# Side-chain changes in a nanobody against an RNA pyrophosphohydrolase

The target, an RNA pyrophosphohydrolase from Actinomycetes: MTVYTPRRAARVLLVDASDRVLLFEGSDPARPGHRYWFTPGGGLDPGETPATGAARELAEETGLRLAPAELGPPVWAETVEFPFDGVWYRQEQEFFLVRVPSWEVDTAGFDEIEQASVHGHRWWSVDELAGTPERYYPPDLPDRLARALAGGGPC

The starting nanobody: DVQLVESGGGLVQPGGSLRLSCAYSGSISGIYYMDWYRQAPGKERELVAGIILRSLSYADSTNYADSVKGRFTISRDSAKNTVYLQMNSLKPEDTAVYYCNALMFVFGMPYHYWGQGTQVTVSS

Modelled complex:
């Protein structure tokens, strides 16, 4: 019987006027010379709601400051399970769609680990994600993003 | 626990073909990133082919090392939780241990699961 450690996370699809989503570029120490891309977001602090955690991560990682209420309801939620360092985790996570006309990313709020491991950022279209050999998180992002954009008009 | 099990390796003459299989099992759900790597004697492990498994409206995305393009094809059977590497027109320089790899995103970092490997030997 596997014992799971619970974890909660929230992530943000930050989308510009051209329907491109912001992803950060990281490297994989086990695969030198290879990159991967990921949405803003991370684990929730104790007592945080997903919307509060998403807003905090968005501010820390991009400089975009929104009240949690401005994020609206999540566009999807899921549970993922993974082993790490001898521990099995069951992570509940929620994704929020945030639209801006454009945004100049300010990473000054990254912690020391993020400052050392994040190499840049890029705005990606759904078609670019669907066609790229590069790795990204969440892994089903092209499908999820396309659905969120189609259904995400009015709040 | 996560398990990746390779099979289908063996001895083959130059110009021949083999199909490698990687069956994956365990508590990991939603694996989307699978690669084949190889390691020849005296060399570093290198990426051979990769696949991004799409679940909905998009076809799987594949990529290949230049040395194998046109000869190798990565594919999958989602019903069997298996990824394949079809290797055609094999050359002596393809001789290596071939490893299956799954990549997951753990706490904002990539985390790799490796198989034990299967030997491919191309010799006349």
């Amino acid at each position: 019987m596997t014992v799971y450690t619970p974890r909660r996370a929230a992530r943000v699809l930050l989308v510009d006027a051209s329907d491109r989503v912001l992803l950060f570029e990281g490297s994989d120490p086990a695969r030198p010379g290879h990159r991967y891309w990921f949405t803003p977001g991370g684990g929730l602090d104790p007592g945080e709601t997903p919307a509060t955690g998403a807003a905090r991560e968005l501010a820390e990682e991009t400089g975009l400051r929104l009240a949690p209420a401005e994020l609206g309801p999540p566009v999807w939620a899921e549970t993922v399970e993974f082993p790490f360092d001898g521990v099995w985790y069951r992570q509940e996570q929620e994704f929020f769609l945030v639209r801006v006309p454009s945004w100049e990313v300010d990473t000054a709020g990254f912690d020391e680990i993020e400052q050392a491991s994040v190499h840049g950022h890029r705005w990606w279209s759904v078609d670019e994600l669907a066609g790229t050999p590069e790795r990204y998180y969440p892994p089903d992002l092209p499908d999820r993003l396309a659905r969120a954009l189609a259904g995400g008009g009015p709040c | 626990d996560v398990q990746l099990v390779e099979s289908g390796g063996g001895l083959v003459q130059p110009g021949g073909s083999l199909r490698l299989s990687c069956a994956y099992s365990g508590s990991i759900s939603g694996i989307y990133y699978m690669d084949w790597y190889r390691q020849a004697p005296g060399k570093e492990r290198e990426l051979v082919a990769g696949i991004i498994l799409r679940s909905l409206s998009y076809a799987d995305s594949t990529n290949y090392a230049d040395s194998v393009k046109g000869r190798f094809t990565i594919s999958r059977d989602s019903a069997k939780n298996t990824v394949y590497l079809q290797m055609n027109s094999l050359k002596p320089e393809d001789t290596a241990v071939y490893y299956c790899n799954a990549l997951m995103f753990v706490f904002g970092m990539p985390y790799h699961y490796w198989g034990q490997g299967t030997q491919v030997t191309v010799s006349s």

The site included the target's strand residues Phe82, Phe84, Trp88, Arg135 and Tyr136, loop residues Asp28, Arg31 and Pro139, and helical Asp143. Numbering is sequential along each chain, with no antibody scheme. All structures and binding effects here are computed and would need experimental confirmation.

Each trial changed one nanobody residue in the parent, the best design up to that point.

## 1. Arginine 54 to isoleucine

This variant's predicted grip was far looser than the parent's. In CDR2, Arg54 had hydrogen-bonded to the target's Tyr136 and the backbone of Leu129 and Ala130. Isoleucine's short hydrocarbon side chain cannot make such bonds, which may explain why no reliable pose emerged.

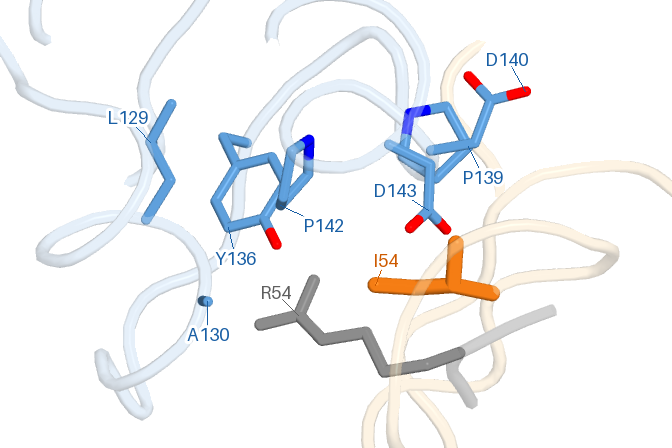
Arginine 54 (gray) to isoleucine (orange), overlaid on the parent's pose, with target residues including Leu129, Ala130 and Tyr136 in blue. Each close-up shows one of several predicted models, with close polar atoms joined by dashes; the description keeps to bonds found in a majority of the models.

## 2. Tyrosine 33 to histidine

For predicted binding, this change was highly detrimental. Tyr33 in CDR1 had rested against the target's Arg135 and Pro139 and hydrogen-bonded to the Tyr136 backbone. Histidine's smaller, more polar ring may have covered that surface poorly, though the pose was too uncertain to tell.

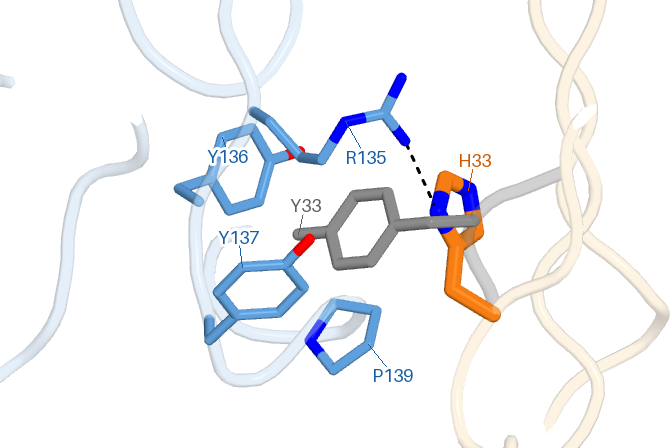
Tyrosine 33 to histidine, with target Arg135, Tyr136, Tyr137 and Pro139.

## 3. Tyrosine 33 to leucine

The modelled grip loosened sharply, and the nanobody could not be placed dependably. Leucine is hydrophobic but lacks the flat ring and hydroxyl that tyrosine presented to the target's Arg135–Pro139 stretch.

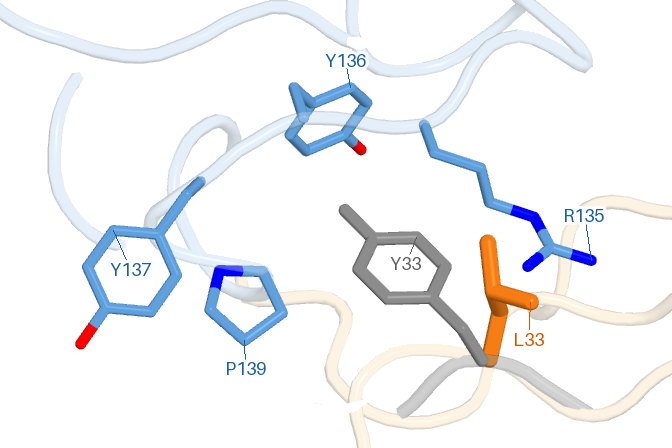
Tyrosine 33 to leucine, overlaid on the parent's pose, with target Arg135, Tyr136 and Pro139.

## 4. Tyrosine 33 to isoleucine

Against the parent, isoleucine was predicted to bind far more weakly, again without a trustworthy pose. All three replacements were smaller than tyrosine, suggesting that this position needed the reach and breadth of its ring.

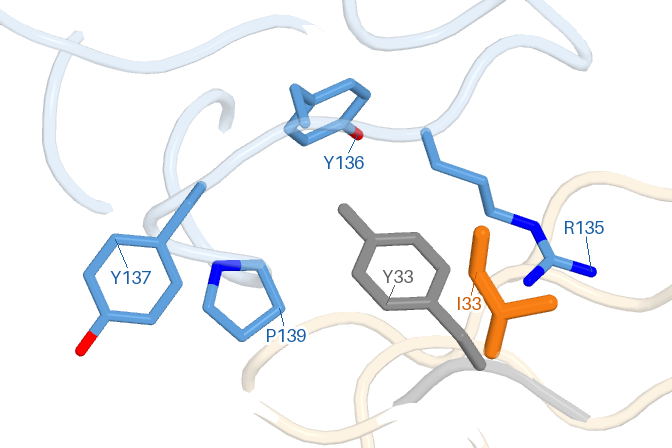
Tyrosine 33 to isoleucine, overlaid on the parent's pose, with target Arg135, Tyr136 and Pro139.

## 5. Histidine 112 to tryptophan

The computed grip was looser than before. His112 in CDR3 had hydrogen-bonded to the target's Asp28 and touched Arg31. Tryptophan still leaned on Asp28 but lost both interactions, and the nanobody's neighboring Tyr113 left target Pro83. New CDR2 contacts with target Asp140 and Arg144 apparently did not compensate.

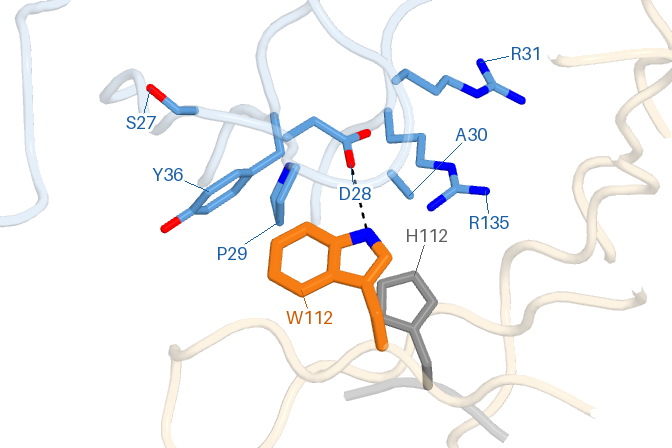
Histidine 112 to tryptophan, with target Asp28, Ala30 and Arg31.

## 6. Aspartate 35 to methionine

Methionine was very detrimental to predicted binding and left the pose unresolved. Asp35 in CDR1 had formed salt bridges with the target's Arg31 and Arg135, whose positive charges a neutral side chain cannot balance.

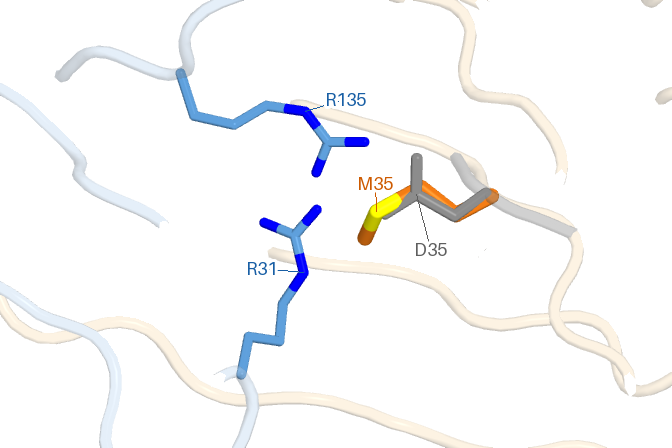
Aspartate 35 to methionine, overlaid on the parent's pose, with target Arg31 and Arg135.

## 7. Proline 110 to alanine

The predicted hold loosened greatly, with no convincing pose. Pro110 had nestled against the target's Asp28 and Tyr36. Alanine offers less surface and a more flexible backbone, so either packing or the shape of CDR3 may have suffered.

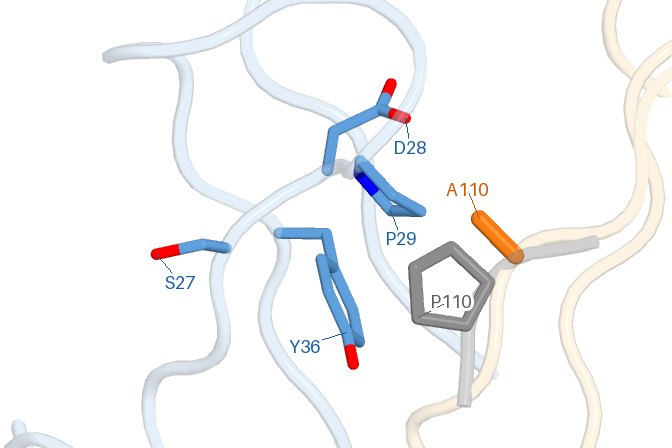
Proline 110 to alanine, with target Asp28, Pro29 and Tyr36.

## 8. Aspartate 35 to asparagine

Compared with the parent, computed binding was much weaker, and placement was unreliable. Asparagine preserves aspartate's approximate size and can hydrogen-bond, but is uncharged. Together with methionine, it pointed to a need for negative charge opposite the target's arginines.

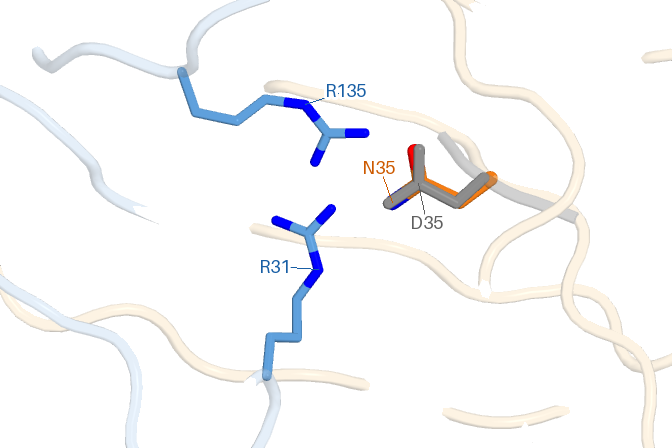
Aspartate 35 to asparagine, overlaid on the parent's pose, with target Arg31 and Arg135.

## 9. Tyrosine 58 to isoleucine

The predicted grip was tighter, and this variant became the parent. Tyr58 in CDR2 had lain against the target's Ala130, Pro142 and Asp143, whereas isoleucine made no consistent contact. Elsewhere, the nanobody's Tyr32 gained target Tyr137 and Pro138, and its Tyr33 traded Pro139 for Tyr137. Removing the bulky ring perhaps let the nanobody settle differently, since local contacts do not explain the gain.

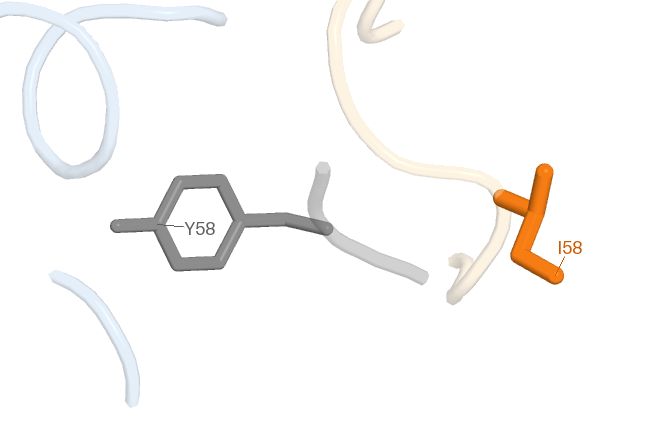
Tyrosine 58 to isoleucine, with the earlier binder overlaid on the new pose and no target residue close enough to draw.

## 10. Phenylalanine 107 to aspartate

For modelled binding, aspartate was severely detrimental. Phe107 in CDR3 had sat among the target's Arg7, Phe82, Phe84 and Tyr89. Aspartate formed salt bridges with target Arg7 and Arg11 but lost all three aromatic partners. The charge pairs probably could not repay the lost hydrophobic packing and the cost of stripping water from a carboxylate.

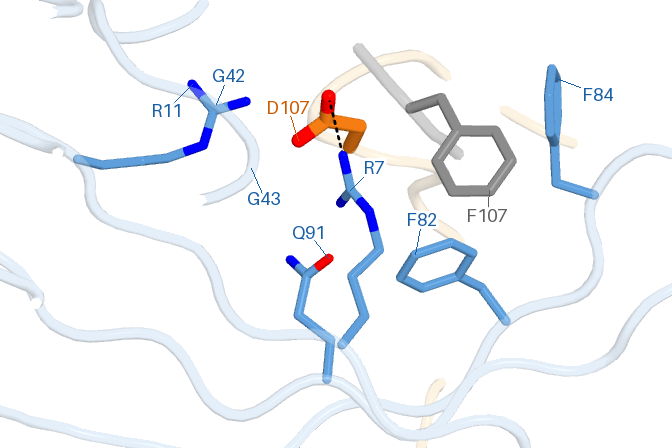
Phenylalanine 107 to aspartate, with target Arg7, Arg11, Phe82 and Phe84.

## 11. Methionine 104 to phenylalanine

The computed grip tightened, so this change was carried forward alongside Ile58. Met104 in CDR3 had touched the target's Phe82 and Pro83. Phenylalanine kept both and reached Trp88, its broad ring plausibly suiting this aromatic patch. The nanobody's Asp1 and Ser27 also gained hydrogen bonds to target Thr2 and Tyr4, respectively. Its Tyr33 lost the bond to the target's Tyr136 backbone, suggesting that bond was dispensable.

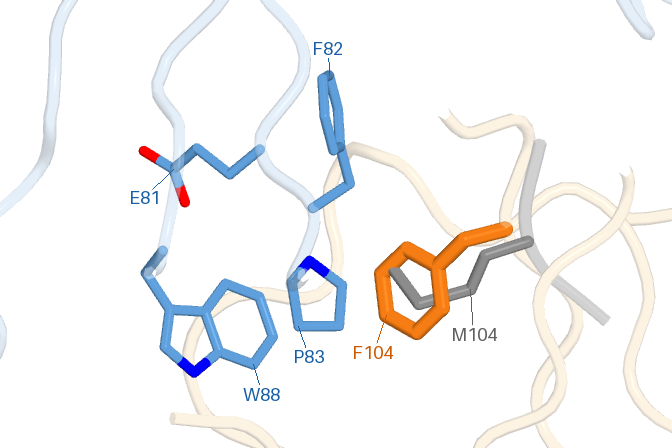
Methionine 104 to phenylalanine, with target Phe82, Pro83 and Trp88.

## 12. Glycine 30 to histidine

Next to the parent, this variant's predicted binding was far weaker. Gly30 in CDR1 had shared a backbone-to-backbone hydrogen bond with the target's Glu81. Histidine held no lasting contact, and the bonds to target Thr2 and Tyr4 disappeared. Glycine's small size or backbone freedom likely allowed the close approach.

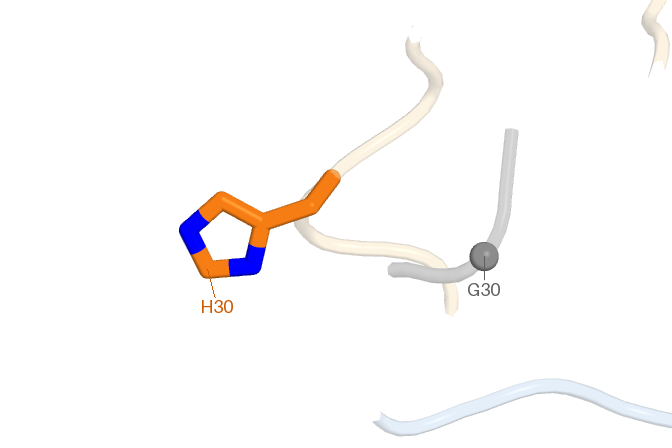
Glycine 30 to histidine, with the earlier binder overlaid on the new pose and no target residue within drawing range.

## 13. Histidine 112 to tyrosine

The modelled grip was much looser than before. In this parent, His112 hydrogen-bonded to the target's Asp28 and touched Ala30. Tyrosine met only Arg31, and the bonds to target Thr2 and Tyr4 were also lost. Like tryptophan, it seemed too large to reproduce histidine's bonding geometry.

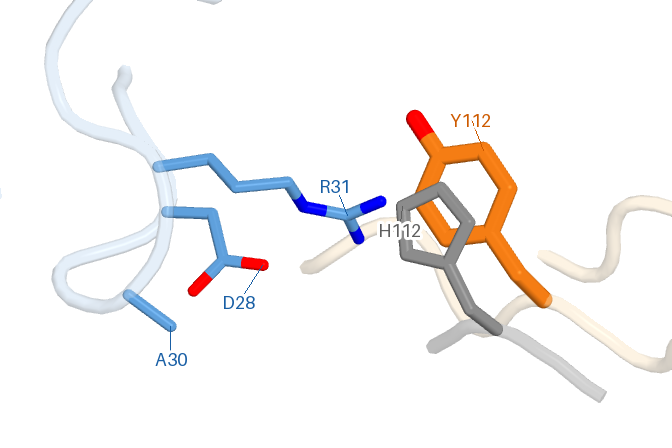
Histidine 112 to tyrosine, with target Asp28, Ala30 and Arg31.

## 14. Isoleucine 52 to proline

As far as predicted binding went, proline was highly detrimental, yielding no credible pose. Ile52 in CDR2 had pressed against the target's Tyr136 and Pro139. Proline has less reach and no backbone NH, so it may have both shed packing and distorted the loop.

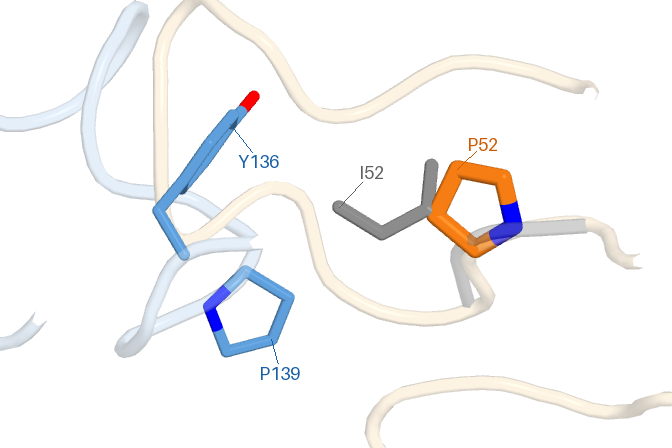
Isoleucine 52 to proline, overlaid on the parent's pose, with target Tyr136 and Pro139.

## 15. Serine 27 to proline

The predicted grip loosened. Ser27 in CDR1 had hydrogen-bonded to the target's Tyr4 and touched Glu81 and Trp88. Proline, which has no hydroxyl, retained only Trp88, and the nanobody's Asp1 lost its bond to target Thr2. Losing these polar links probably outweighed a new bond from nanobody Ser29 to target Glu81.

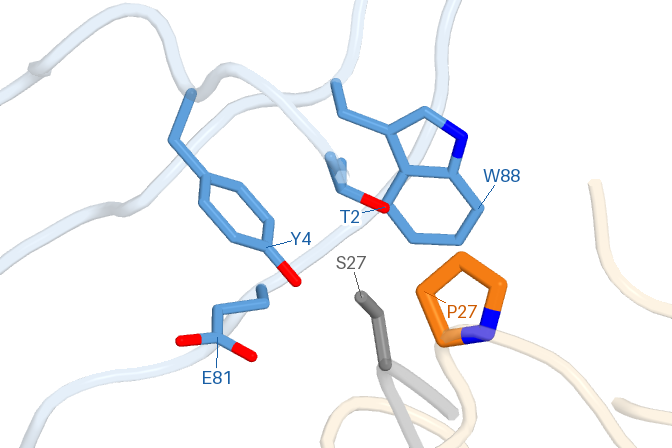
Serine 27 to proline, with target Thr2, Tyr4, Glu81 and Trp88.

## What this target wants from a binder

The best design came from trial 11 and combined tyrosine 58 to isoleucine with methionine 104 to phenylalanine. It was predicted to bind far better than the start, with a confidently modelled interface in which Ile58 did touch the target's Pro142 and Asp143.

Its sequence: DVQLVESGGGLVQPGGSLRLSCAYSGSISGIYYMDWYRQAPGKERELVAGIILRSLSIADSTNYADSVKGRFTISRDSAKNTVYLQMNSLKPEDTAVYYCNALFFVFGMPYHYWGQGTQVTVSS

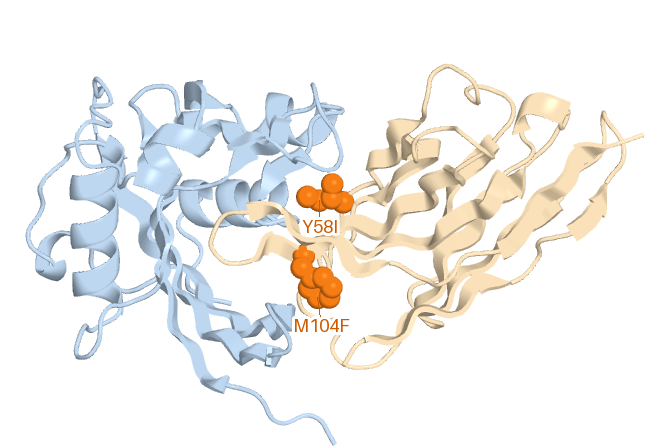
The final complex, with the target pale blue, the nanobody pale orange and the changed side chains as orange spheres.

The predictions favored aromatic CDR3 side chains, Phe104 and Phe107, against the target's patch of Phe82, Phe84, Trp88 and Tyr89. Around target residues 135–139, they favored the nanobody's large Tyr33 ring and hydrophobic Ile52, along with Asp35 for its charge and Arg54 for hydrogen bonding. Beside target Asp28, they preferred a rigid Pro110 and a compact, hydrogen-bonding His112. Small CDR1 residues, Ser27 and Gly30, suited the surface at target Tyr4 and Glu81, while nanobody position 58 did better with isoleucine than tyrosine.

The models argued against neutralizing position 35, shrinking 33 or 110, enlarging 30 or 112, making 54 hydrophobic, and putting proline at 27 or 52. They also disfavored trading the aromatic packing at 107 for a negative charge, even when new salt bridges formed.